# Edits to a minibinder against a Maritalea DUF2147 protein

The target is a DUF2147 domain-containing protein from Maritalea, and the sequence used may represent a single domain of it.

Target sequence: MLLNAMKPLFKYLLALALVMPTTVGFAQAFNPVGTWRTRLDAEVRIDRCGRQFCGVVTKAAKPGLTDKRNPDPKLRNRPIEGILLITFSKSEEPKAFVGELYNPLDGKMYEGTAKMPNPQTIRLKGCLFYSILCLKEDWVKIAP

The binder is a 75-residue minibinder, starting from this sequence: DDDDVVAYLVIEDDDDENPIVKIIRKKGDKYKLKKKKGGLPLSKNEYETLKWLRKNDPKEYKKIMKKLKEKIKSQ

Co-folded model of the target and the binder:
Amino acid sequence: MLLNAMKPLFKYLLALALVMPTTVGFAQAFNPVGTWRTRLDAEVRIDRCGRQFCGVVTKAAKPGLTDKRNPDPKLRNRPIEGILLITFSKSEEPKAFVGELYNPLDGKMYEGTAKMPNPQTIRLKGCLFYSILCLKEDWVKIAP
Amino acid sequence: DDDDVVAYLVIEDDDDENPIVKIIRKKGDKYKLKKKKGGLPLSKNEYETLKWLRKNDPKEYKKIMKKLKEKIKSQ
């Protein structure tokens, strides 16, 4: 009676079909969310904040650094860790973001762009006063 | 965007080798001064930055103001 010769291959085929769904991550190659290292060796965490992306200092370049150049004297004794450095939104230009960045080294807010030339790099360019005062800095991703 | 403009930078003396540059706050009818003199609009951040620099870093203030003056003259 050949009915008993039917191997459990059907069960293995069903198990293979159930293993099939690879959920391809839809994280775009240009996702700014992550932990980033700055040129001066601070760490910044970028996460979504509403429709924007917000970057907060998670580790200062040196212990005990304060926001001593801030224009508001009430803020000058605050630690660099925990401050909001950057807020930005997607722009109409692909792979580009527009927003504001705070530079604690000079106490100034800059307006400009963040571009991602590759998934591990954010290229910041910010200017004030009709491009009289500009900054350029690359950050490197160190964690997702 | 004109809604983000809080002040204008204007030159009051147009023939002097060292023209006087003033910051005029946008306040009601002061919007008309931009049209008359070709003043240079300033965002809130730019206005507050210049105000802070004048008090706390006058060397940098003078450098930036000199370049802003040159930009106004080139308009």
């Amino acid at each position: 009676m050949l009915l008993n010769a039917m191997k459990p291959l059907f069960k293995y085929l069903l198990a293979l079909a159930l293993v099939m769904p690879t959920t391809v991550g839809f994280a775009q190659a240009f996702n700014p969310v992550g932990t980033w290292r700055t040129r001066l060796d601070a760490e910044v965490r970028i996460d979504r904040c509403g429709r924007q992306f917000c970057g907060v200092v998670t580790k200062a370049a040196k212990p005990g650094l304060t926001d001593k150049r801030n224009p508001d004297p009430k803020l000058r004794n605050r630690p660099i860790e925990g401050i909001l450095l950057i807020t930005f939104s997607k722009s109409e230009e692909p792979k580009a973001f527009v927003g504001e960045l705070y530079n604690p080294l000079d106490g100034k807010m800059y307006e400009g762009t963040a571009k991602m030339p590759n998934p591990q790099t954010i290229r910041l360019k910010g200017c004030l006063f009709y491009s009289i005062l500009c900054l350029k800095e690359d950050w490197v991703k160190i964690a997702p | 965007d004109d809604d983000d403009v809080v002040a204008y930078l204007v030159i009051e003396d147009d023939d002097d080798e060292n023209p006087i540059v003033k910051i005029i706050r946008k306040k009601g009818d002061k919007y008309k001064l931009k049209k008359k003199k070709g003043g240079l609009p300033l965002s809130k951040n730019e206005y507050e930055t210049l105000k802070w620099l004048r008090k706390n870093d006058p060397k940098e203030y003078k450098k930036i103001m000199k370049k802003l003056k040159e930009k106004i003259k080139s308009q």

The site on the target comprises the strand residues G107, K108, M109, E111, L128 and I132, the loop residues P71, D72, D106, F129 and Y130, and the helical residues P73 and R76. The binder meets it with its third strand and two helices. All structures and effects on binding described here come from computation, not experiment.

Each variant is made from, and compared with, the working design, meaning the best design so far. Target residues are labelled as such; all others belong to the binder.

## L42I + T49I

Introduce L42I + T49I and what you get is essentially no shift in predicted binding, so neither edit is kept. Position 42, in the third strand, only grazes target Y130 with either side chain. In the first helix, I49 retains threonine's contact with target F129 and trades target K108 for target L128, apparently an even exchange.

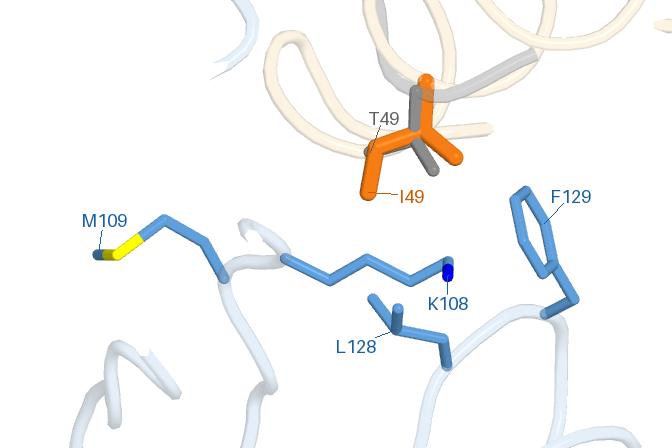
T49I, with the old side chain in gray, the new one in orange, and target K108, M109, L128 and F129 in blue. In every panel, a dashed line is a polar contact in that particular model; the description keeps to bonds found in a majority of the models.

## T49W + K67F

Against the target, the T49W + K67F variant is predicted to perform far worse than the working design. T49 lies against target K108 and F129, while K67, in the second helix, meets target I132. The variant cannot be placed reliably. Tryptophan may be too large for the space threonine occupies, although K67F could also contribute.

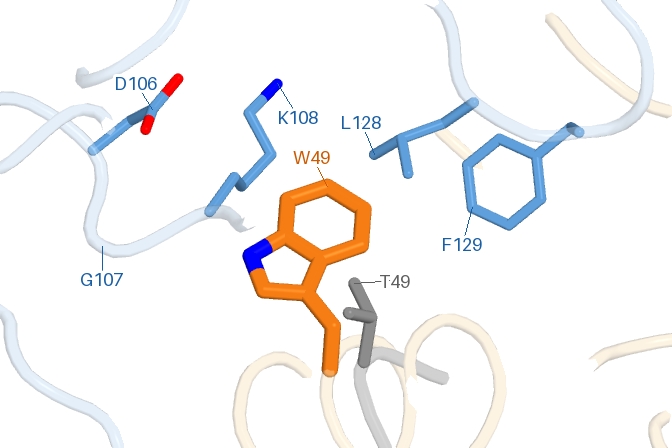
T49W with target D106, G107, K108, L128 and F129.

## L40I + W52F

The L40I + W52F change seems to hurt predicted binding. Beforehand, L40 in the third strand rests on target Y130, and W52 in the first helix on target P71. Both edits preserve hydrophobic character while altering shape, but with no dependable model of the new complex, the cause remains open.

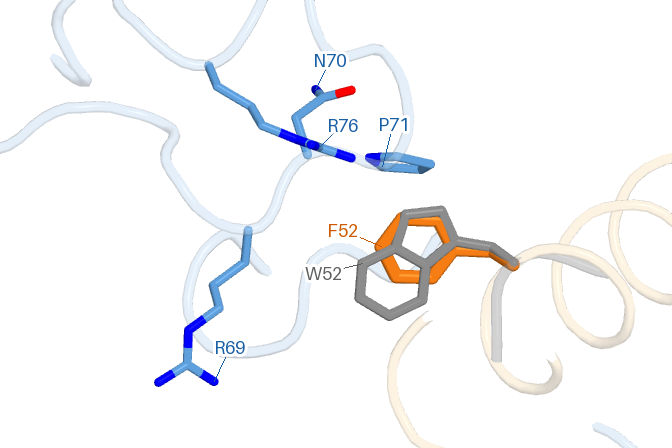
W52F laid onto the earlier design's pose, with target R69, N70, P71 and R76.

## R25I + L68F

With R25I + L68F, the binder is expected to bind the target less avidly. R25, in the second strand, has no lasting target contact, whereas L68, in the second helix, sits against target F129 and I132. Crowding by a rigid ring at 68 is a plausible cause, though the variant's position on the target is uncertain.

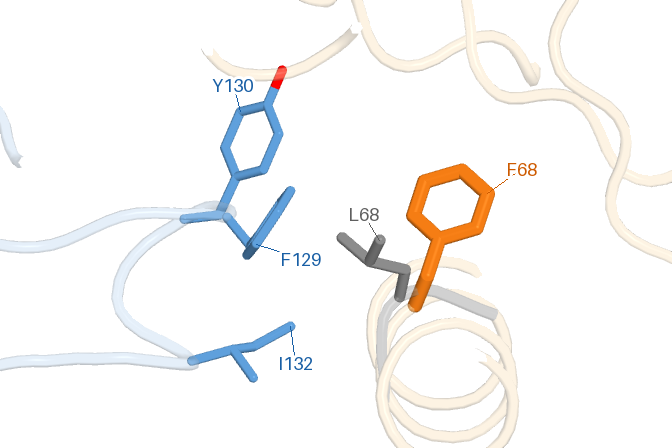
L68F superimposed on the earlier design's pose, with target F129, Y130 and I132.

## E46Y + K71Y

For E46Y + K71Y, the computed consequence is that binding worsens sharply. E46, in the first helix, touches target F129 and hydrogen-bonds to its backbone; K71, in the second, lies along target Y130. No reliable arrangement emerges for the variant. Tyrosine probably cannot reproduce glutamate's hydrogen-bond geometry, but the effects of the two edits cannot be separated.

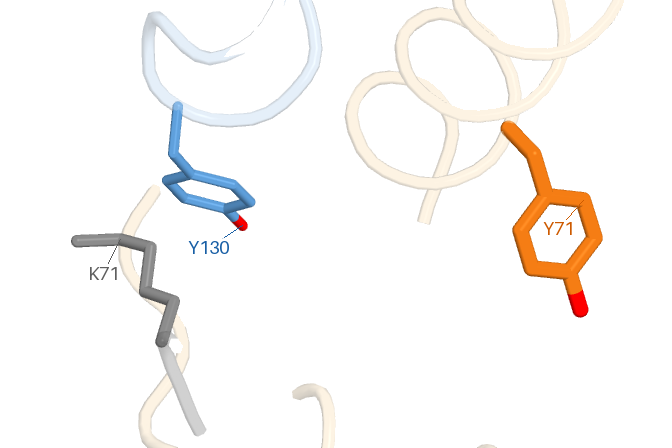
K71Y laid onto the earlier design's pose, beside target Y130.

## G39F + W52L

When it comes to G39F + W52L, predicted binding gets better, and this variant becomes the working design. Position 39, in the third strand, makes no steady target contact before or after. L52 keeps tryptophan's contact with target P71. Elsewhere, E46 gains contact with target L128, and N56 now hydrogen-bonds to the backbone of target P71 and rests on target P73. The smaller leucine may let the first helix settle closer, or replacing a flexible glycine may steady the strand.

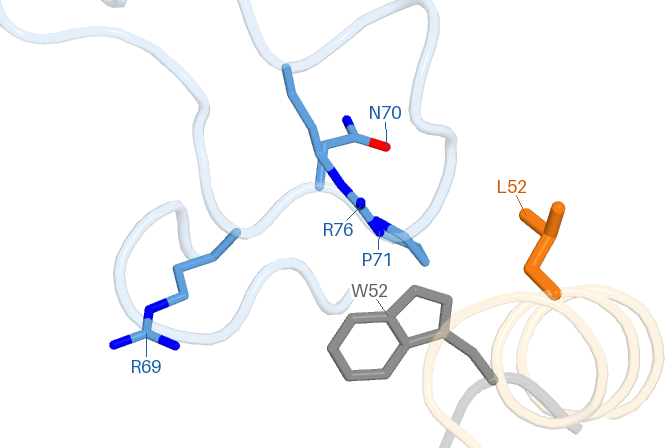
W52L with target R69, N70, P71 and R76.

## D3K + N56V

Introduce D3K + N56V and the result is a steep decline in predicted binding. Loop position 3 has no lasting target contact with either charge. In the first helix, V56 loses both asparagine's hydrogen bond to target P71 and its contact with target P73. Valine's side chain cannot hydrogen-bond, which makes N56V the likelier cause.

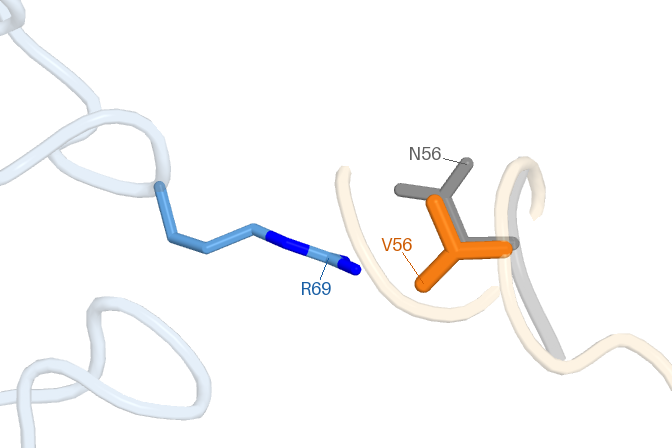
N56V near target R69, with the old binder laid onto the new pose.

## E46D + L68I

Against the target, the E46D + L68I variant performs far worse in the calculations than the working design, and its placement is unresolved. Aspartate keeps the charge of E46 but may be too short to reach the backbone of target F129. Isoleucine branches closer to the main chain than L68 and may fit less well against target F129 and I132.

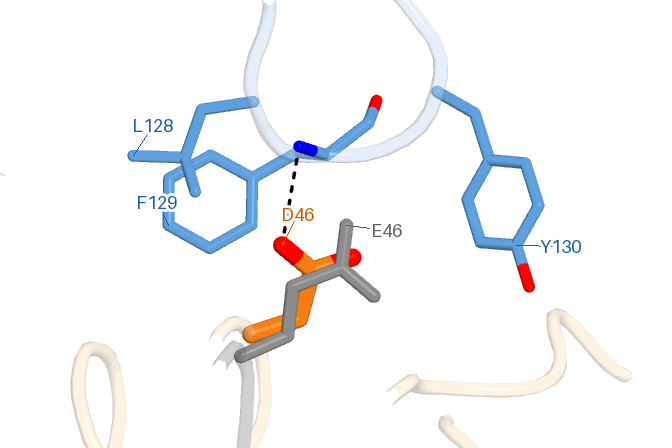
E46D with target L128, F129 and Y130.

## T49M + I64L

The T49M + I64L change appears to weaken modelled binding. M49 reaches target K108 and L128 in addition to target F129, which T49 already touches. Position 64, in the second helix, stays on target F129. However, nearby E60 loses its packing against target K108. Methionine may displace it, suggesting that new contacts can come at the cost of a more useful one.

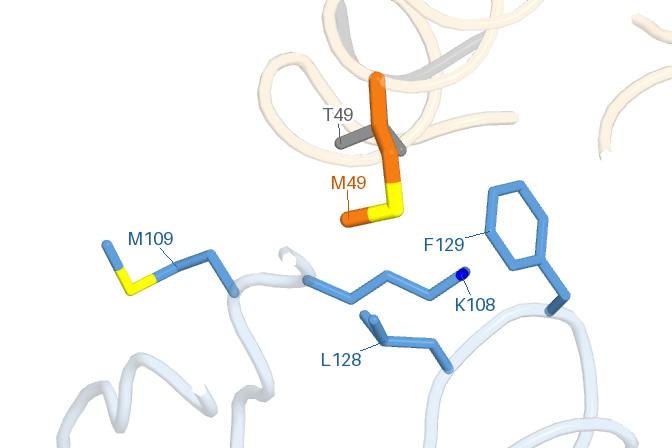
T49M with target K108, M109, L128 and F129.

## L40E + L68A

With L40E + L68A, the binder is predicted to bind far less avidly, and no trustworthy complex is obtained. L40 had covered target Y130, and L68 target F129 and I132. A charge at one position and a lone methyl group at the other probably leave this hydrophobic patch poorly covered.

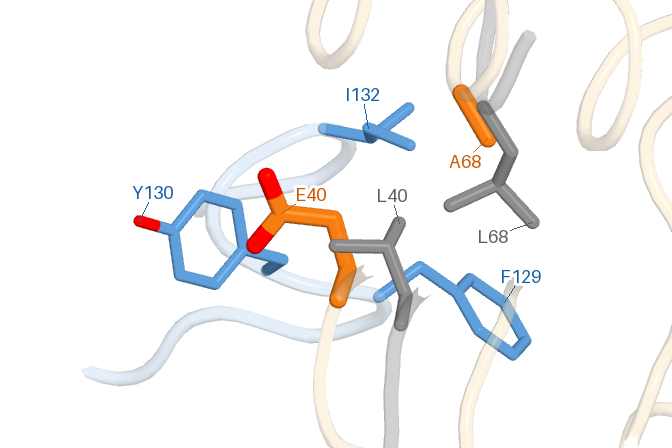
L68A and L40E with target F129, Y130 and I132.

## L42K + I64W

For L42K + I64W, the predicted consequence is much weaker binding. L42 only brushes target Y130, while I64 sits directly against target F129. The new contacts cannot be established, but a bulky indole at 64 could overfill that space, and the charge added at 42 may also matter.

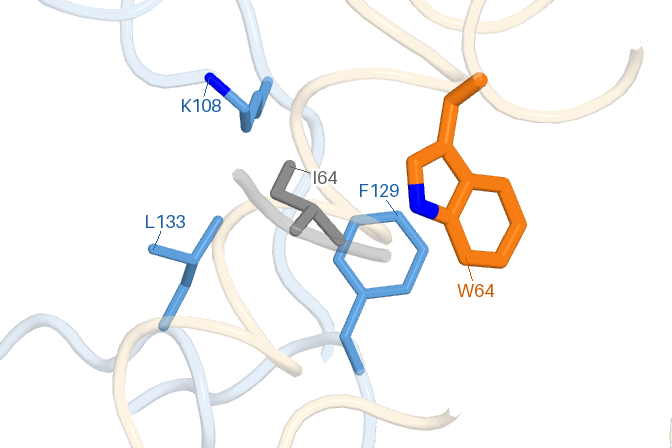
I64W superimposed on the earlier design's pose, with target K108, F129 and L133.

## L53F + K73L

When it comes to L53F + K73L, computed binding improves, and both edits are carried forward. In the first helix, L53 scarcely reaches target K108, whereas F53 packs against both target K108 and P71. N56 gains packing against target P71 and a backbone hydrogen bond to target R76, although E46 loses contact with target L128. The broad ring plausibly bridges the proline and the lysine's hydrocarbon stem. Position 73, in the second helix, has no steady target contact in either form, but leucine could act indirectly.

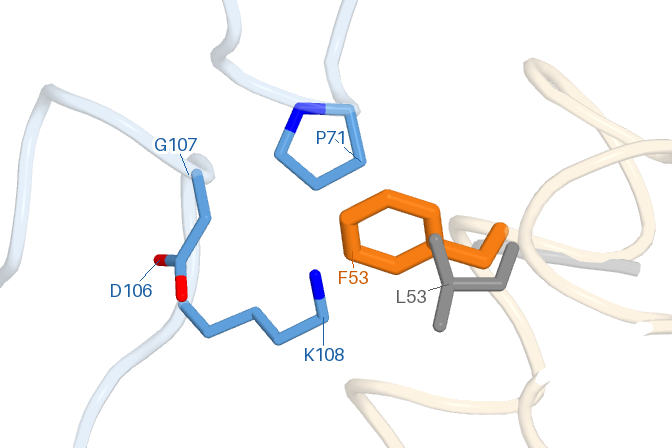
L53F with target P71, D106, G107 and K108.

## T49I + E60L

Introduce T49I + E60L and what follows is a large drop in predicted binding, with no well-defined complex. In the working design, T49 touches target F129, and E60 packs against target K108 and forms a salt bridge with it. Because T49I was tolerated earlier, albeit in a different background, loss of that charge pair is the more likely explanation.

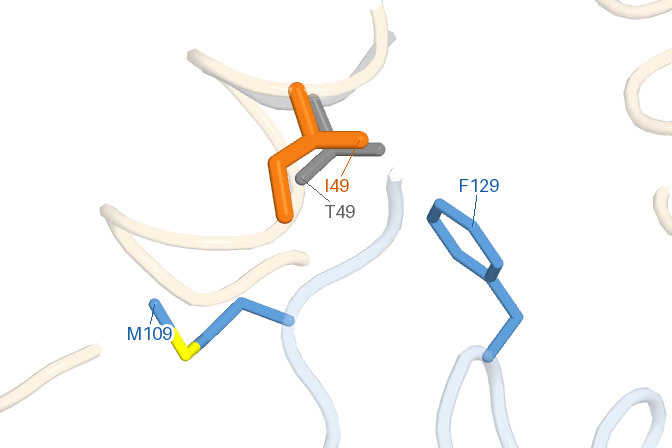
T49I laid onto the earlier design's pose, with target M109 and F129.

## I11L + I20T

Against the target, the I11L + I20T variant is predicted to outperform the working design, and it takes over that role. Neither position 11, in the first strand, nor position 20, in a loop, makes steady target contact before or after. K71 gains a hydrogen bond to the backbone of target Y130, while N56 loses its backbone bond to target R76. These contacts do not readily explain the gain; a subtle adjustment of the fold is possible.

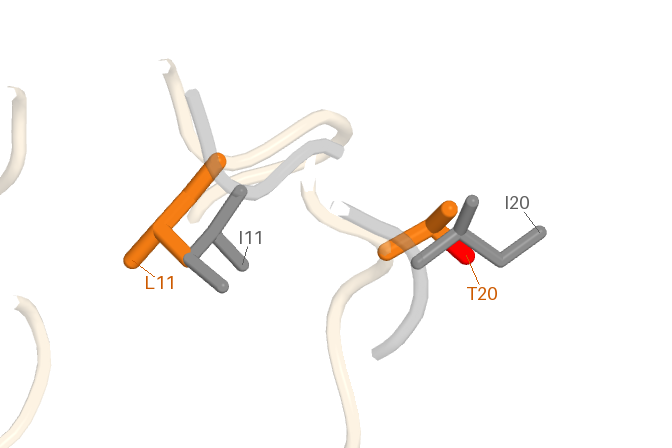
I11L and I20T, with no target residue close enough to be drawn.

## E60Y + I64Y

The E60Y + I64Y change seems to hurt badly in the predictions, leaving the binder's placement uncertain. A neutral tyrosine cannot replace the salt bridge from E60 to target K108. At 64, the ring may crowd target F129 where isoleucine fits, as suspected for tryptophan.

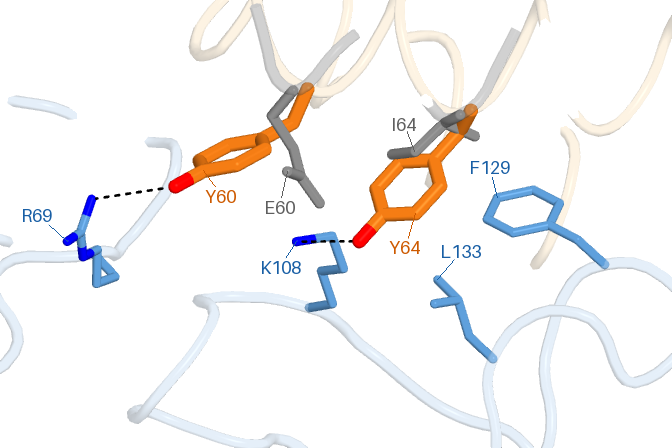
I64Y and E60Y with target R69, K108, F129 and L133.

## T49S + K71V

With T49S + K71V, the binder is expected to bind much less avidly. Serine lacks threonine's methyl group and only skims target F129. V71 loses lysine's hydrogen bond and close packing with target Y130, making just glancing contact with target Y130 and I132. Both side chains appear too short to hold their partners.

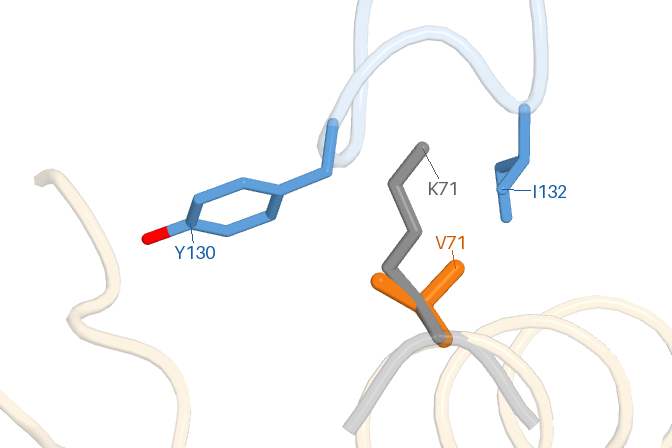
K71V with target Y130 and I132.

## L40I + F53L

For L40I + F53L, the modelled consequence is that binding worsens greatly. I40 still rests on target Y130, but K71 loses its hydrogen bond to that residue's backbone. L53 gives up target P71 and hardly reaches target K108. This supports a role for the ring at 53, although L40I also appeared in an earlier unfavorable pair and may share responsibility.

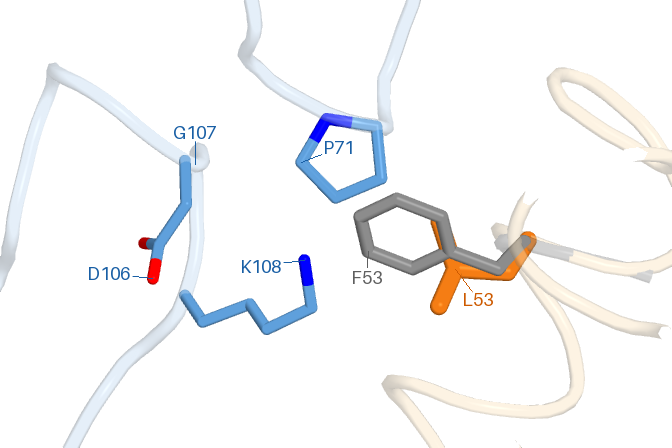
F53L with target P71, D106, G107 and K108.

## L40F + K67R

When it comes to L40F + K67R, predicted binding stays about where it was, and the working design is unchanged. R67 keeps lysine's contact with target I132 and adds a hydrogen bond to its backbone. S43 hydrogen-bonds to target E111, and L68 reaches target Y130. Conversely, F40 has a looser hold on target Y130 than leucine, K71 loses its hydrogen bond there, and E46 approaches the like charge of target E111. Gains and losses seem to cancel.

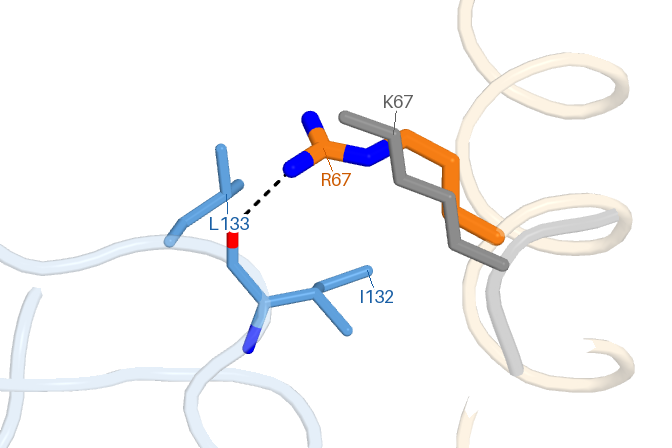
K67R with target I132 and L133.

## L50E + L68V

Introduce L50E + L68V and you get a severe decline in computed binding. L50, in the first helix, and L68 both flank target F129, with L68 also meeting target I132. The variant has no dependable bound structure, but burying a carboxylate beside the ring while shortening a hydrophobic neighbor would probably be costly.

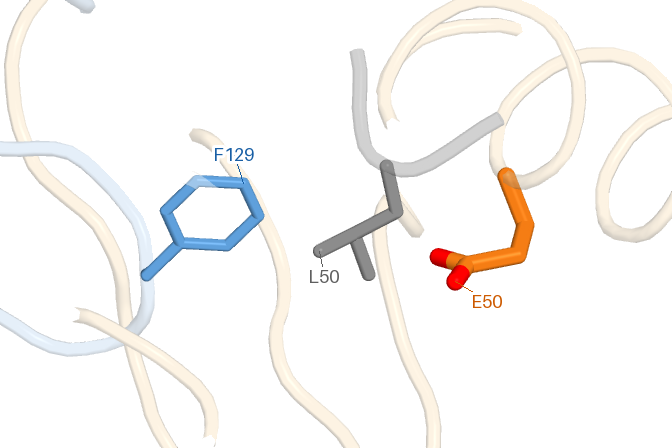
L50E laid onto the earlier design's pose, beside target F129.

## I11L + I20T + G39F + W52L + L53F + K73L

The best design overall carries these six edits. It is predicted to bind far better than the starting design, and its interface is modelled with confidence.

Final sequence: DDDDVVAYLVLEDDDDENPTVKIIRKKGDKYKLKKKKGFLPLSKNEYETLKLFRKNDPKEYKKIMKKLKEKILSQ

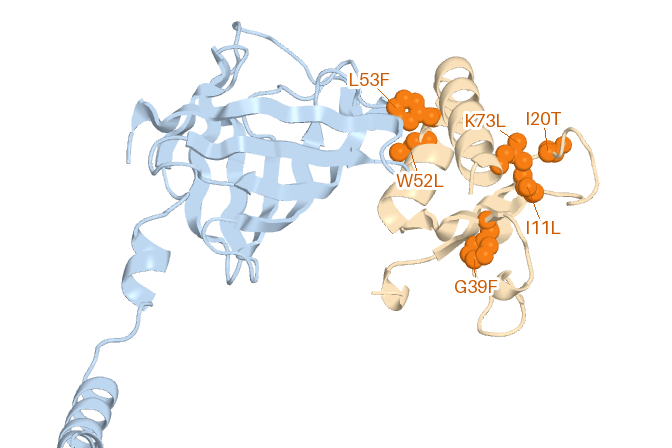
The whole final complex, with the target in pale blue, the binder in pale orange, and side chains that differ from the start as orange spheres.

## What the target wants from a binder

The predictions favor closely fitted nonpolar packing around target F129, Y130 and I132. T49, L50, I64 and L68 surround target F129, while L40 and the long side chains of K71 and K67 cover target Y130 and I132. Hydrogen bonds frame this patch: N45, E46 and K71 reach the backbones of target M109, F129 and Y130, respectively, and the backbone of P41 bonds to target Y130. P41 and N45 were never varied.

Alongside this patch, the favored arrangement has leucine at 52 against target P71 and D72, an aromatic ring at 53 between target P71 and K108, a hydrogen-bond donor at 56 for the backbone of target P71, and an acidic residue at 60 opposite target K108. Positions outside the interface can also help.

Because the edits came in pairs, preferences at individual positions remain inferences. Taken together, the predictions argue against large aromatics at 49, 64 or 68, negative charges at 40 or 50, shorter side chains at 46, 49, 68 or 71, and loss of the amide at 56 or the carboxylates at 46 and 60.